# A nanobody against a phage major tail protein

The target was the major tail protein of an uncultured Caudovirales phage, or possibly one domain of it: MGLSNTGGKITYLNMKGGKFARKQANGDIELFDAVDGVITAAEFKDDEYNGTKFRKLLLTLVDGDERYLVQVRTDSGYFRGLTNSIANADIAQPVKLIASSKQVDGKPQTTIFVNQGGHALKWKWTKDNMGELPPLDSVKLKGKTVYDNSKQLEFFEQFWLGLVKTAAHAPAAVEAEDEAPF

The starting binder was a 125-residue nanobody (VHH): DVQLVESGGGSVQAGGSLRLSCAASGKITSNTTIGWFRQAPGKEREGVAAGYWSGDRTYYADSVKGRFTVSLDNAENTVYLQMNSLKPEDTALYYCAAQNVLLIRPLLPLLYDYWGQGTQVTVSS

Co-folded model of the target and the binder:
Amino acid sequence: MGLSNTGGKITYLNMKGGKFARKQANGDIELFDAVDGVITAAEFKDDEYNGTKFRKLLLTLVDGDERYLVQVRTDSGYFRGLTNSIANADIAQPVKLIASSKQVDGKPQTTIFVNQGGHALKWKWTKDNMGELPPLDSVKLKGKTVYDNSKQLEFFEQFWLGLVKTAAHAPAAVEAEDEAPF
Amino acid sequence: DVQLVESGGGSVQAGGSLRLSCAASGKITSNTTIGWFRQAPGKEREGVAAGYWSGDRTYYADSVKGRFTVSLDNAENTVYLQMNSLKPEDTALYYCAAQNVLLIRPLLPLLYDYWGQGTQVTVSS
């Protein structure tokens, strides 16, 4: 075979129970606590399961010759945690994504922690420092407050898309400075 | 799937110019990244230039900045590499490559799934 294949194999990872899940060829599910690499692409797609539509982030990481594609639903705590931490990352350098799920008051709370340079990255947008993150909308229905985070999810999606375009100016090798696009 | 066919290679004296063409077909979208790569004998394949199919951004290796220009003809589904002020060290087999996502590091060959056959550029002293 005369292939000059420079692409690495892609390992697809989904979120399951606070872990990264890989489906093997025989149908078995292999679970991992973490994935390491440099982020090389991010995109969003709509998908559907049993008539229910949802949106997901497809995040590509590279570690040596390995390519990982992590799929994260945007309506999940995984997406919120991941995005909030990545906002403080140096996207040109390796990261470690650590999946987590905890039971709080009988309900699962999920997130993805991001470590870089041996340190856990803090969230950029918090209750005490919302920055440009839109507040949650709320309405009362039958005496209860119901929250709508759709503006926040749109803000997060635009953040990722902007990050991809901005990071594309960073050199992949030993480059001294960024250059303006032409 | 994306198919890529390079053309326009040849021999030229130092200081001369060449324009390479990459005819693209198949499933190409505004989220497609197209890159130009080269490989000289005994060396690893290296990124030369790249751009998004949308035309939003272009990227160049330091060794070719100011001399090479990437352009896109949407009507002909063709990407061009205009190479000016050619030097003997530009001698290589030049490849066009594509990936159907916006790449953050578009000069890394390992990120591209679709490749052309290559076209030879030879620059003599």
């Amino acid at each position: 075979m005369g292939l000059s294949n420079t692409g690495g194999k892609i390992t697809y990872l989904n979120m399951k129970g606070g872990k990264f899940a890989r489906k093997q060829a025989n149908g078995d599910i292999e679970l991992f606590d973490a994935v390491d690499g440099v982020i090389t692409a991010a995109e969003f797609k709509d998908d559907e399961y049993n008539g229910t539509k949802f949106r997901k982030l497809l995040l590509t990481l590279v570690d040596g010759d390995e390519r990982y594609l992590v799929q994260v639903r945007t309506d999940s705590g995984y997406f919120r945690g991941l995005t909030n931490s990545i906002a403080n990352a140096d996207i040109a350098q390796p990261v470690k994504l650590i999946a987590s799920s905890k039971q709080v008051d009988g309900k699962p709370q999920t997130t993805i922690f991001v470590n870089q340079g041996g340190h856990a990255l803090k969230w950029k947008w918090t209750k005490d420092n919302m920055g440009e993150l839109p507040p949650l909308d709320s309405v009362k229905l039958k005496g209860k407050t119901v929250y709508d985070n759709s503006k926040q999810l749109e803000f997060f999606e635009q953040f990722w898309l902007g990050l991809v375009k901005t990071a594309a100016h960073a050199p992949a090798a030993v480059e001294a400075e960024d250059e303006a696009p032409f | 799937d994306v198919q890529l066919v390079e053309s326009g290679g040849g021999s030229v004296q130092a200081g001369g110019s060449l324009r390479l063409s990459c005819a693209a077909s198949g499933k190409i979208t505004s989220n497609t990244t197209i890159g130009w790569f080269r490989q000289a004998p005994g060396k690893e394949r290296e990124g030369v230039a790249a751009g998004y199919w949308s035309g939003d951004r272009t990227y160049y290796a330091d060794s070719v900045k100011g001399r090479f220009t990437v352009s896109l003809d949407n009507a002909e589904n063709t990407v061009y590499l205009q190479m000016n002020s050619l030097k003997p060290e530009d001698t290589a087999l030049y490849y066009c490559a594509a990936q159907n996502v916006l790449l953050i590091r578009p000069l890394l060959p390992l990120l591209y799934d679709y490749w052309g056959q290559g076209t030879q550029v030879t620059v003599s002293s």

The site on the target comprised strand residues V38 to E43, T60, V62 and R67, a helical stretch from V164 to H169, and nearby loops. The starting binder reached it mainly through CDR3, with some CDR2 and framework contacts. Residues are numbered sequentially along each chain, not by an antibody scheme.

All structures and binding outcomes here were computed, not measured. Each variant was made from the template, the best design up to that point, and compared with it.

## L103D

L103, in CDR3, only grazed the target's T40 and A168. The computed effect of L103D was negative for binding, and the starting design remained the template. The variant could not be placed reliably on the target. A charge may have been unwelcome beside these uncharged residues, or leucine may have helped shape the loop.

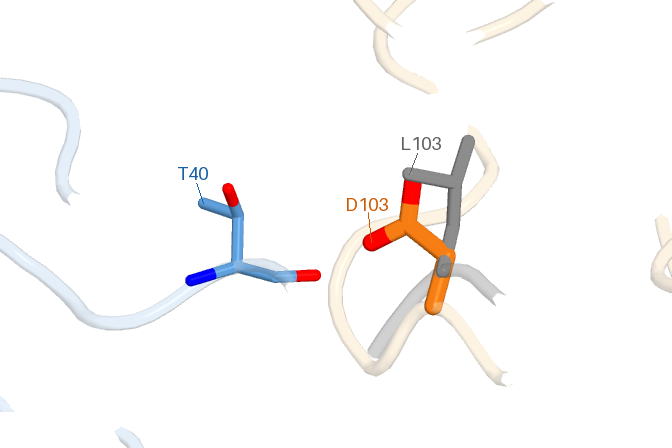
L103D near target T40, with the old side chain gray, the new one orange and target residues blue. Only one of the repeated predictions is pictured each time, with dashes for its possible hydrogen bonds; the text goes by what most predictions agree on, which may be fewer bonds.

## Q99R and R105Y

In CDR3, Q99 brushed the target's R67, while R105 rested on target V38 and hydrogen-bonded to the backbone of target A92. Together, Q99R and R105Y were predicted to be a large improvement, and this variant became the template.

R99 hydrogen-bonded to target T60, despite lying near the like charge of R67. Y105 lay across target V38 and T40, a plausible seat for a flat ring. CDR2 also engaged differently: Y52 replaced Y59 against target A168, and R57 bonded to the backbone of target A168 and H169. The binder's I104 lost contact with target I39. Neither mutation was tested alone, so the gain belongs to the pair.

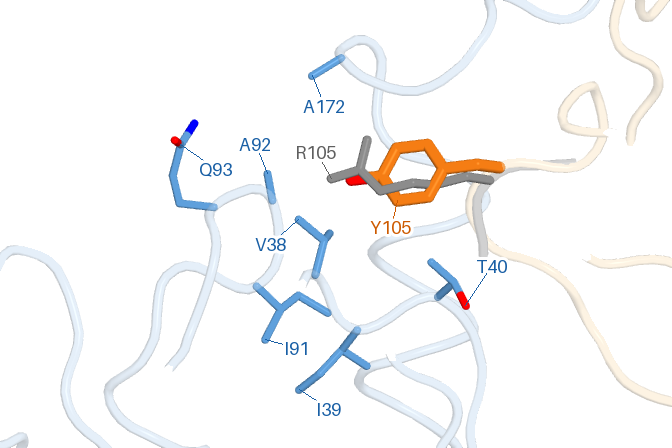
R105Y with target residues including V38, T40 and A92.

## R57S

R57, in CDR2, hydrogen-bonded to the target backbone at A168, H169 and A170 and leaned on H169. Carrying R57S, the binder was predicted to bind far worse than the template, and the mutation was dropped. No dependable binding mode emerged. Arginine can donate hydrogen bonds to neighboring carbonyls at the end of a helix, and serine probably lacked the reach.

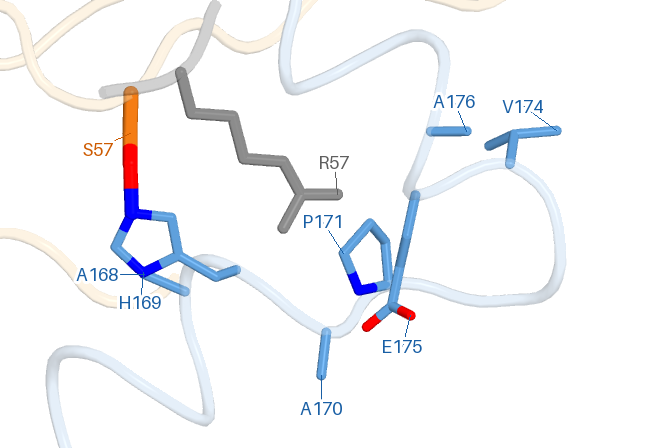
R57S with target residues including A168, H169 and A170.

## D56N

D56, also in CDR2, formed a salt bridge with the target's K165. Introducing D56N sharply lowered the predicted affinity, so aspartate stayed. The modelled complex was uncertain. Asparagine has nearly the same shape without the charge, which suggests that the charge mattered.

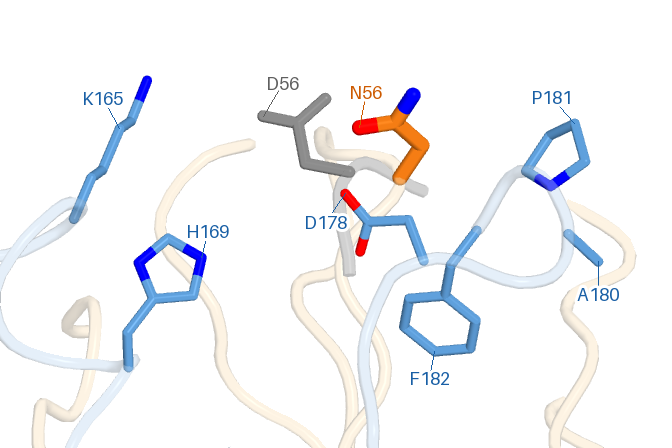
D56N with target residues including K165 and H169.

## L107Y

L107, in CDR3, had no consistent contact with the target. With L107Y, predicted binding stayed about level, and the template was unchanged. Tyrosine found no steady partner either, which may explain the tolerance. The binder did shift: its D56 met target H169, its L110 met target D65, and its R57 lost the bond to target A170.

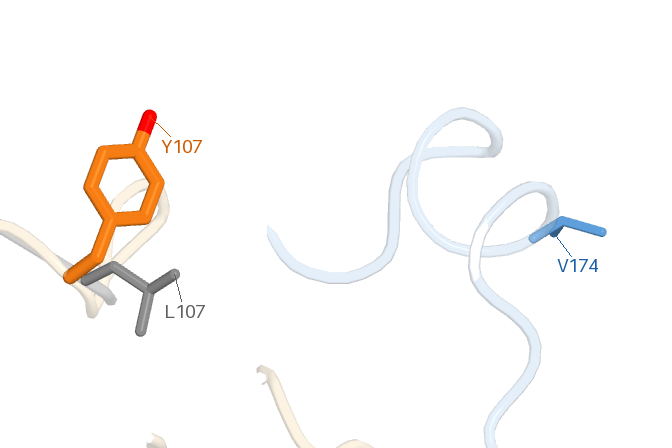
L107Y with target V174.

## R99K

The binder's R99 hydrogen-bonded to target T60 and sat near target R67. Computed against the template, R99K was strongly negative for binding and was discarded. The variant had no well-defined position on the target. Positive charge alone was apparently insufficient, and arginine's longer reach and broad hydrogen-bonding group may have been needed at T60.

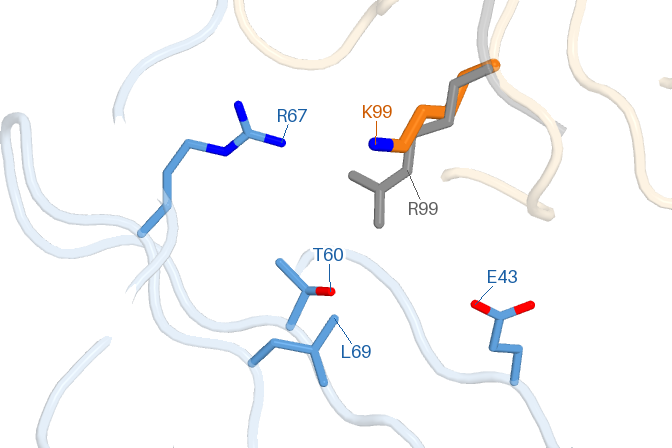
R99K with target E43, T60, R67 and L69.

## R57H

This variant returned to the binder's R57, which bonded to the target backbone from A168 to A170. R57H was a large predicted setback, and arginine was retained. The prediction gave no trustworthy complex. Histidine can donate hydrogen bonds, but it is shorter and mostly neutral, so like serine it probably could not reproduce arginine's hold.

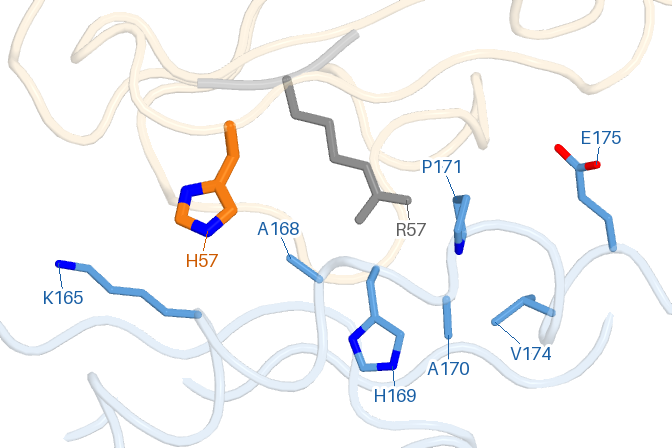
R57H with target residues including A168, H169 and A170.

## L102Q

L102, in CDR3, lay against K165 on the target helix. Carrying L102Q, the binder was expected to bind much worse, so leucine stayed. Its placement became unreliable. The stem of a lysine side chain is nonpolar, and leucine probably covered it better than a polar amide could.

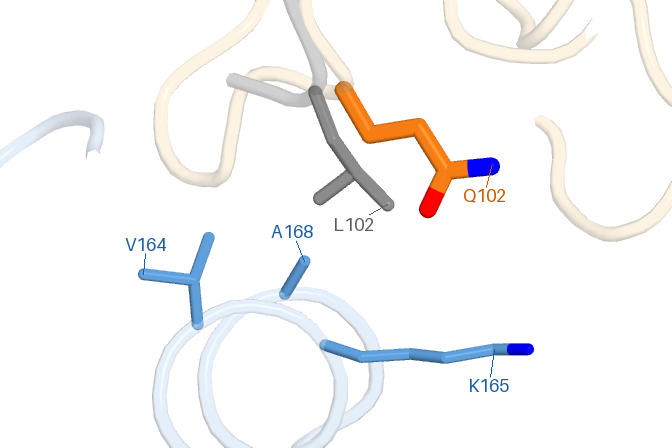
L102Q laid onto the earlier design's pose, with target V164, K165 and A168.

## L110I

L110, in CDR3, contacted the target's V62 and R67 and made a backbone hydrogen bond to R67. Introducing L110I raised the predicted affinity, and the variant became the template. I110 kept those interactions and also reached target D65 and E66. Branching closer to the backbone seemed to fit this turn of the target better while preserving the nonpolar contact.

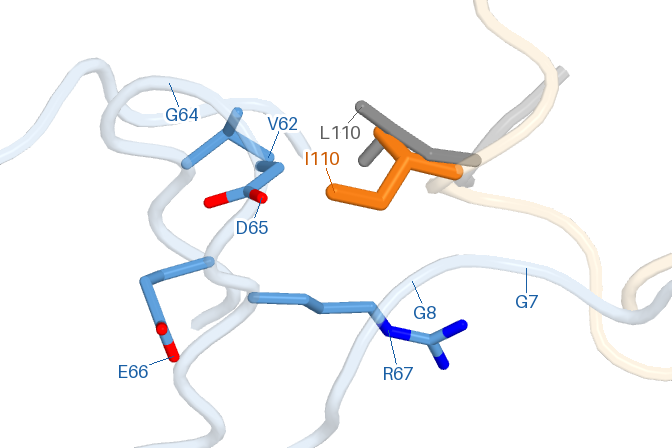
L110I with target residues including V62, D65, E66 and R67.

## R57Q and D113Y

In this template, the binder's R57 bonded to the backbone of target A168 and rested on target H169. D113, in CDR3, formed a salt bridge with target R67. With R57Q and D113Y together, predicted binding fell steeply, and neither was kept. No credible complex was obtained. The earlier replacements of R57 suggest that its loss could have sufficed, leaving the cost of D113Y unknown.

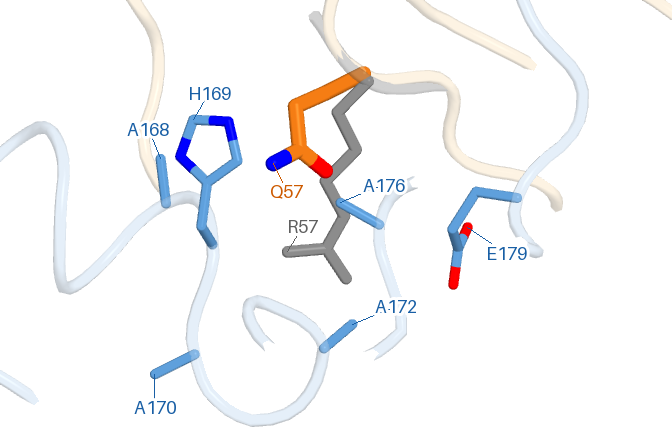
R57Q laid onto the earlier design's pose, with target residues including A168 and H169.

## L103N and I104V

The binder's L103 lightly touched target T40, A41 and A168. Its neighbor I104 made a backbone-to-backbone hydrogen bond with target T40 and nestled against T40, V164 and A167. The computed result for L103N with I104V was strongly negative, and both were dropped. The binder could not be positioned with confidence. Both mutations removed nonpolar surface where the target's strand and helix meet, but this variant could not separate their effects.

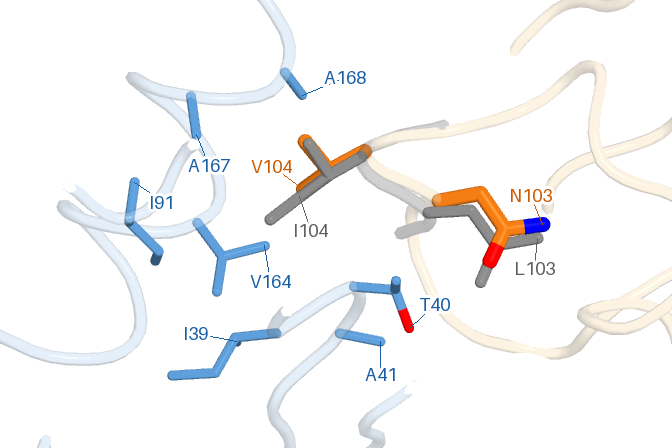
L103N and I104V laid onto the earlier design's pose, with target residues including T40, V164 and A167.

## L111E

L111, in CDR3, lay on the target's T40 and V62 and made a backbone hydrogen bond to target R67. L111E was a predicted improvement and was carried into the template. Glutamate gave up the V62 contact but kept the others and added a hydrogen bond to T40. Pairing with the threonine's hydroxyl may have been worth more than covering it with leucine.

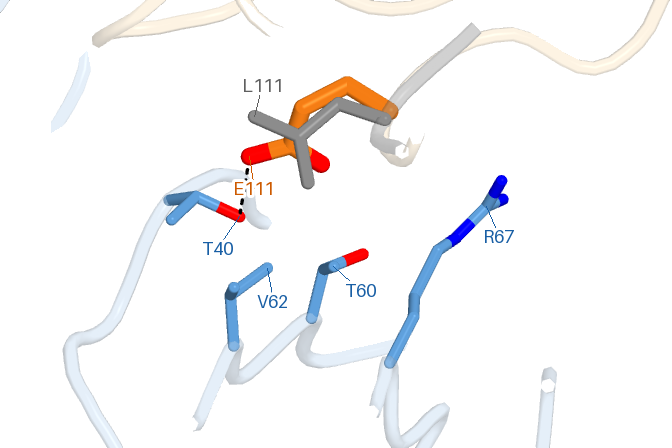
L111E with target T40, T60, V62 and R67.

## L102H

The binder's L102 now touched both K165 and A168 of the target. Carrying L102H, the binder was predicted to bind worse, and the template stood. Histidine held on to K165 but not A168, and the binder's Y52 lost contact with target H169. As with glutamine, a more polar side chain seemed less suited to this face of the helix.

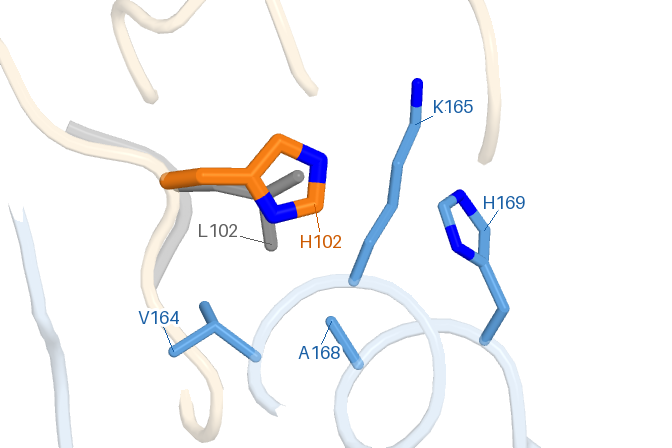
L102H with target V164, K165, A168 and H169.

## I110N

The binder's I110 sat among target G7, G8, V62, D65, E66 and R67, with a backbone hydrogen bond to R67. Introducing I110N greatly lowered the predicted affinity, so isoleucine remained. The model offered no dependable placement. Leucine and isoleucine had both been accommodated here, suggesting that the spot favored a nonpolar side chain despite its charged neighbors.

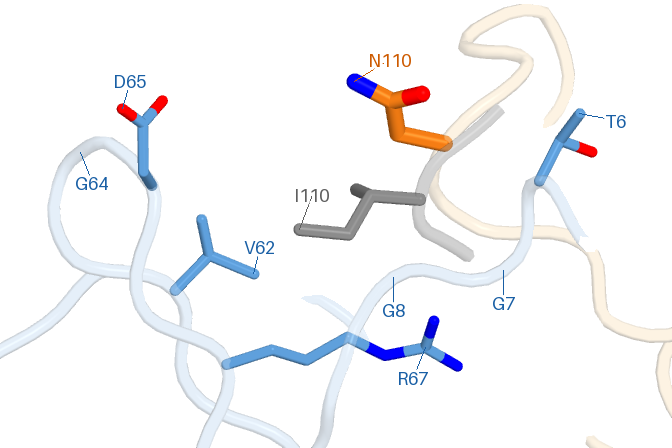
I110N with target residues including G7, G8, V62 and R67.

## Y59T

Y59, in CDR2, hydrogen-bonded to the backbone of target A168. With Y59T, predicted binding stayed about where it was, and the mutation was not adopted. Threonine only skimmed target E179. The binder's R57 also lost its bond to A168, but its Y52 gained one, and framework R45 bonded to the backbone of target N5. These new bonds may have offset the losses.

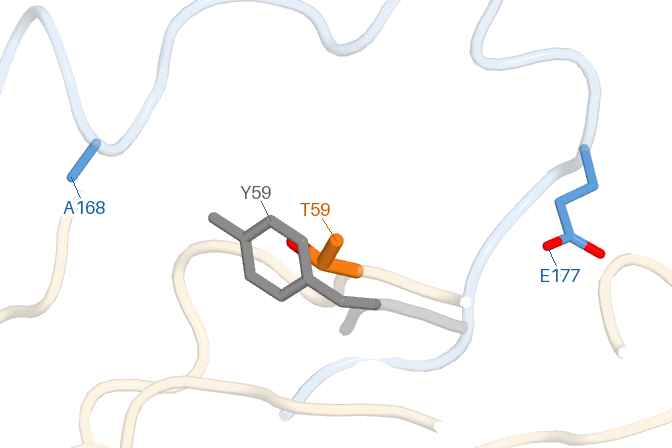
Y59T with target A168 and E177.

## I104V

The binder's I104 paired with the backbone of target T40 and contacted T40, V164 and A167. Computed on its own, I104V was negative for binding and was not kept. Valine preserved the backbone bond and the contacts with T40 and A167 but no longer reached V164, probably because it is a carbon shorter. The drop was milder than with L103N alongside, hinting that L103N had added a cost, although the templates differed.

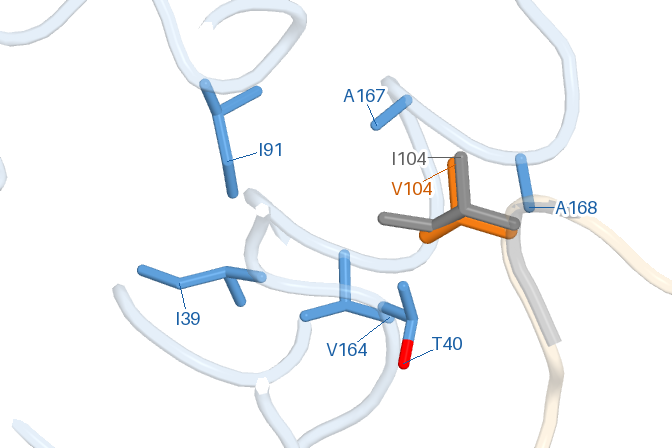
I104V with target residues including T40, V164 and A167.

## Y112E

Y112, in CDR3, had only a glancing contact with the target's R67. Y112E was predicted to be a severe setback, and tyrosine was retained. The variant had no reliable binding mode, which so slight a contact does not explain. The ring may have supported the loop, or another acid between the binder's E111 and D113 may have been unfavorable.

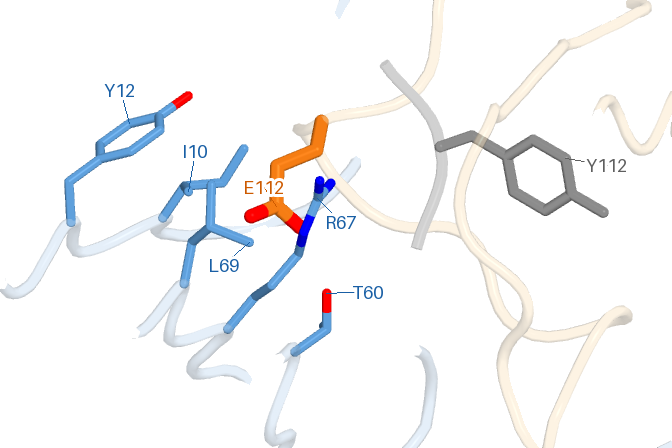
Y112E laid onto the earlier design's pose, with target residues including T60, R67 and L69.

## Y105W

The binder's Y105 lay across target V38 and T40. Carrying Y105W, the binder was predicted to bind far worse, and the template was unchanged. Tryptophan kept both contacts and added target A92, while the binder's Y52 gained a bond to the backbone of target A168. However, the binder's V101 lost target A41 and its L102 lost target A168. The larger ring may have unseated the neighboring stretch of CDR3.

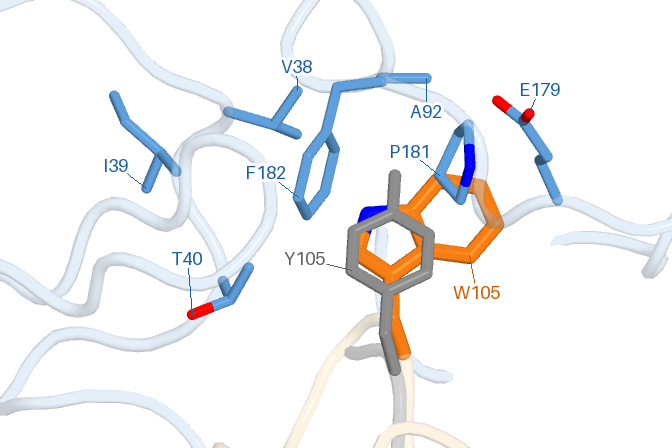
Y105W with target residues including V38, T40 and A92.

## The final design

The best design carried Q99R, R105Y, L110I and L111E. It was predicted to bind far better than the starting nanobody, with a confidently modelled interface.

Its sequence was: DVQLVESGGGSVQAGGSLRLSCAASGKITSNTTIGWFRQAPGKEREGVAAGYWSGDRTYYADSVKGRFTVSLDNAENTVYLQMNSLKPEDTALYYCAARNVLLIYPLLPIEYDYWGQGTQVTVSS

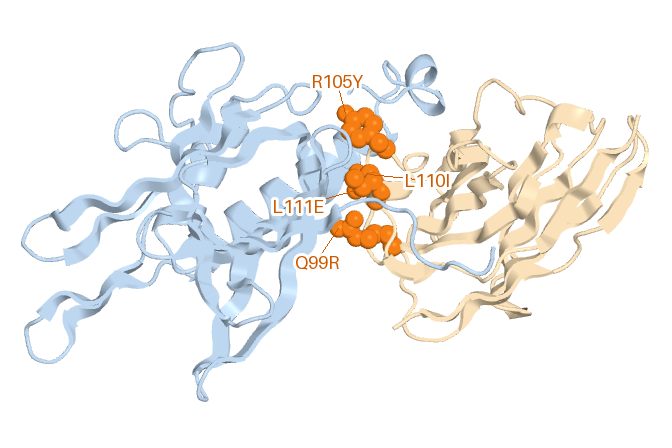
The final complex, with the target pale blue, the binder pale orange and side chains that differ from the start as orange spheres.

## What the target wants from a binder

The predictions favored a CDR3 that spanned the target's strands and helix with closely fitted side chains. That meant isoleucine at binder position 104 to reach target V164, leucine at 102 against target K165 and A168, and isoleucine at 110 beside target V62. Tyrosine at 105 covered target V38 and T40, though its gain was seen only together with Q99R.

The favored polar contacts were specific: binder R99 to target T60, binder E111 to target T40, and, in CDR2, R57 to the end of the target helix. Binder D56 was preferred over asparagine, although in the final model it rested on target H169 without the earlier salt bridge. Binder D113 still paired with target R67 but was never changed alone.

Binder positions 59 and 107 each tolerated the one substitution tried. The predictions argued against replacing R57, lysine at 99, polar residues at 102 or 110, valine at 104 and tryptophan at 105. They also disfavored acids at 103 and 112, where the original side chains hardly met the target yet appeared to matter.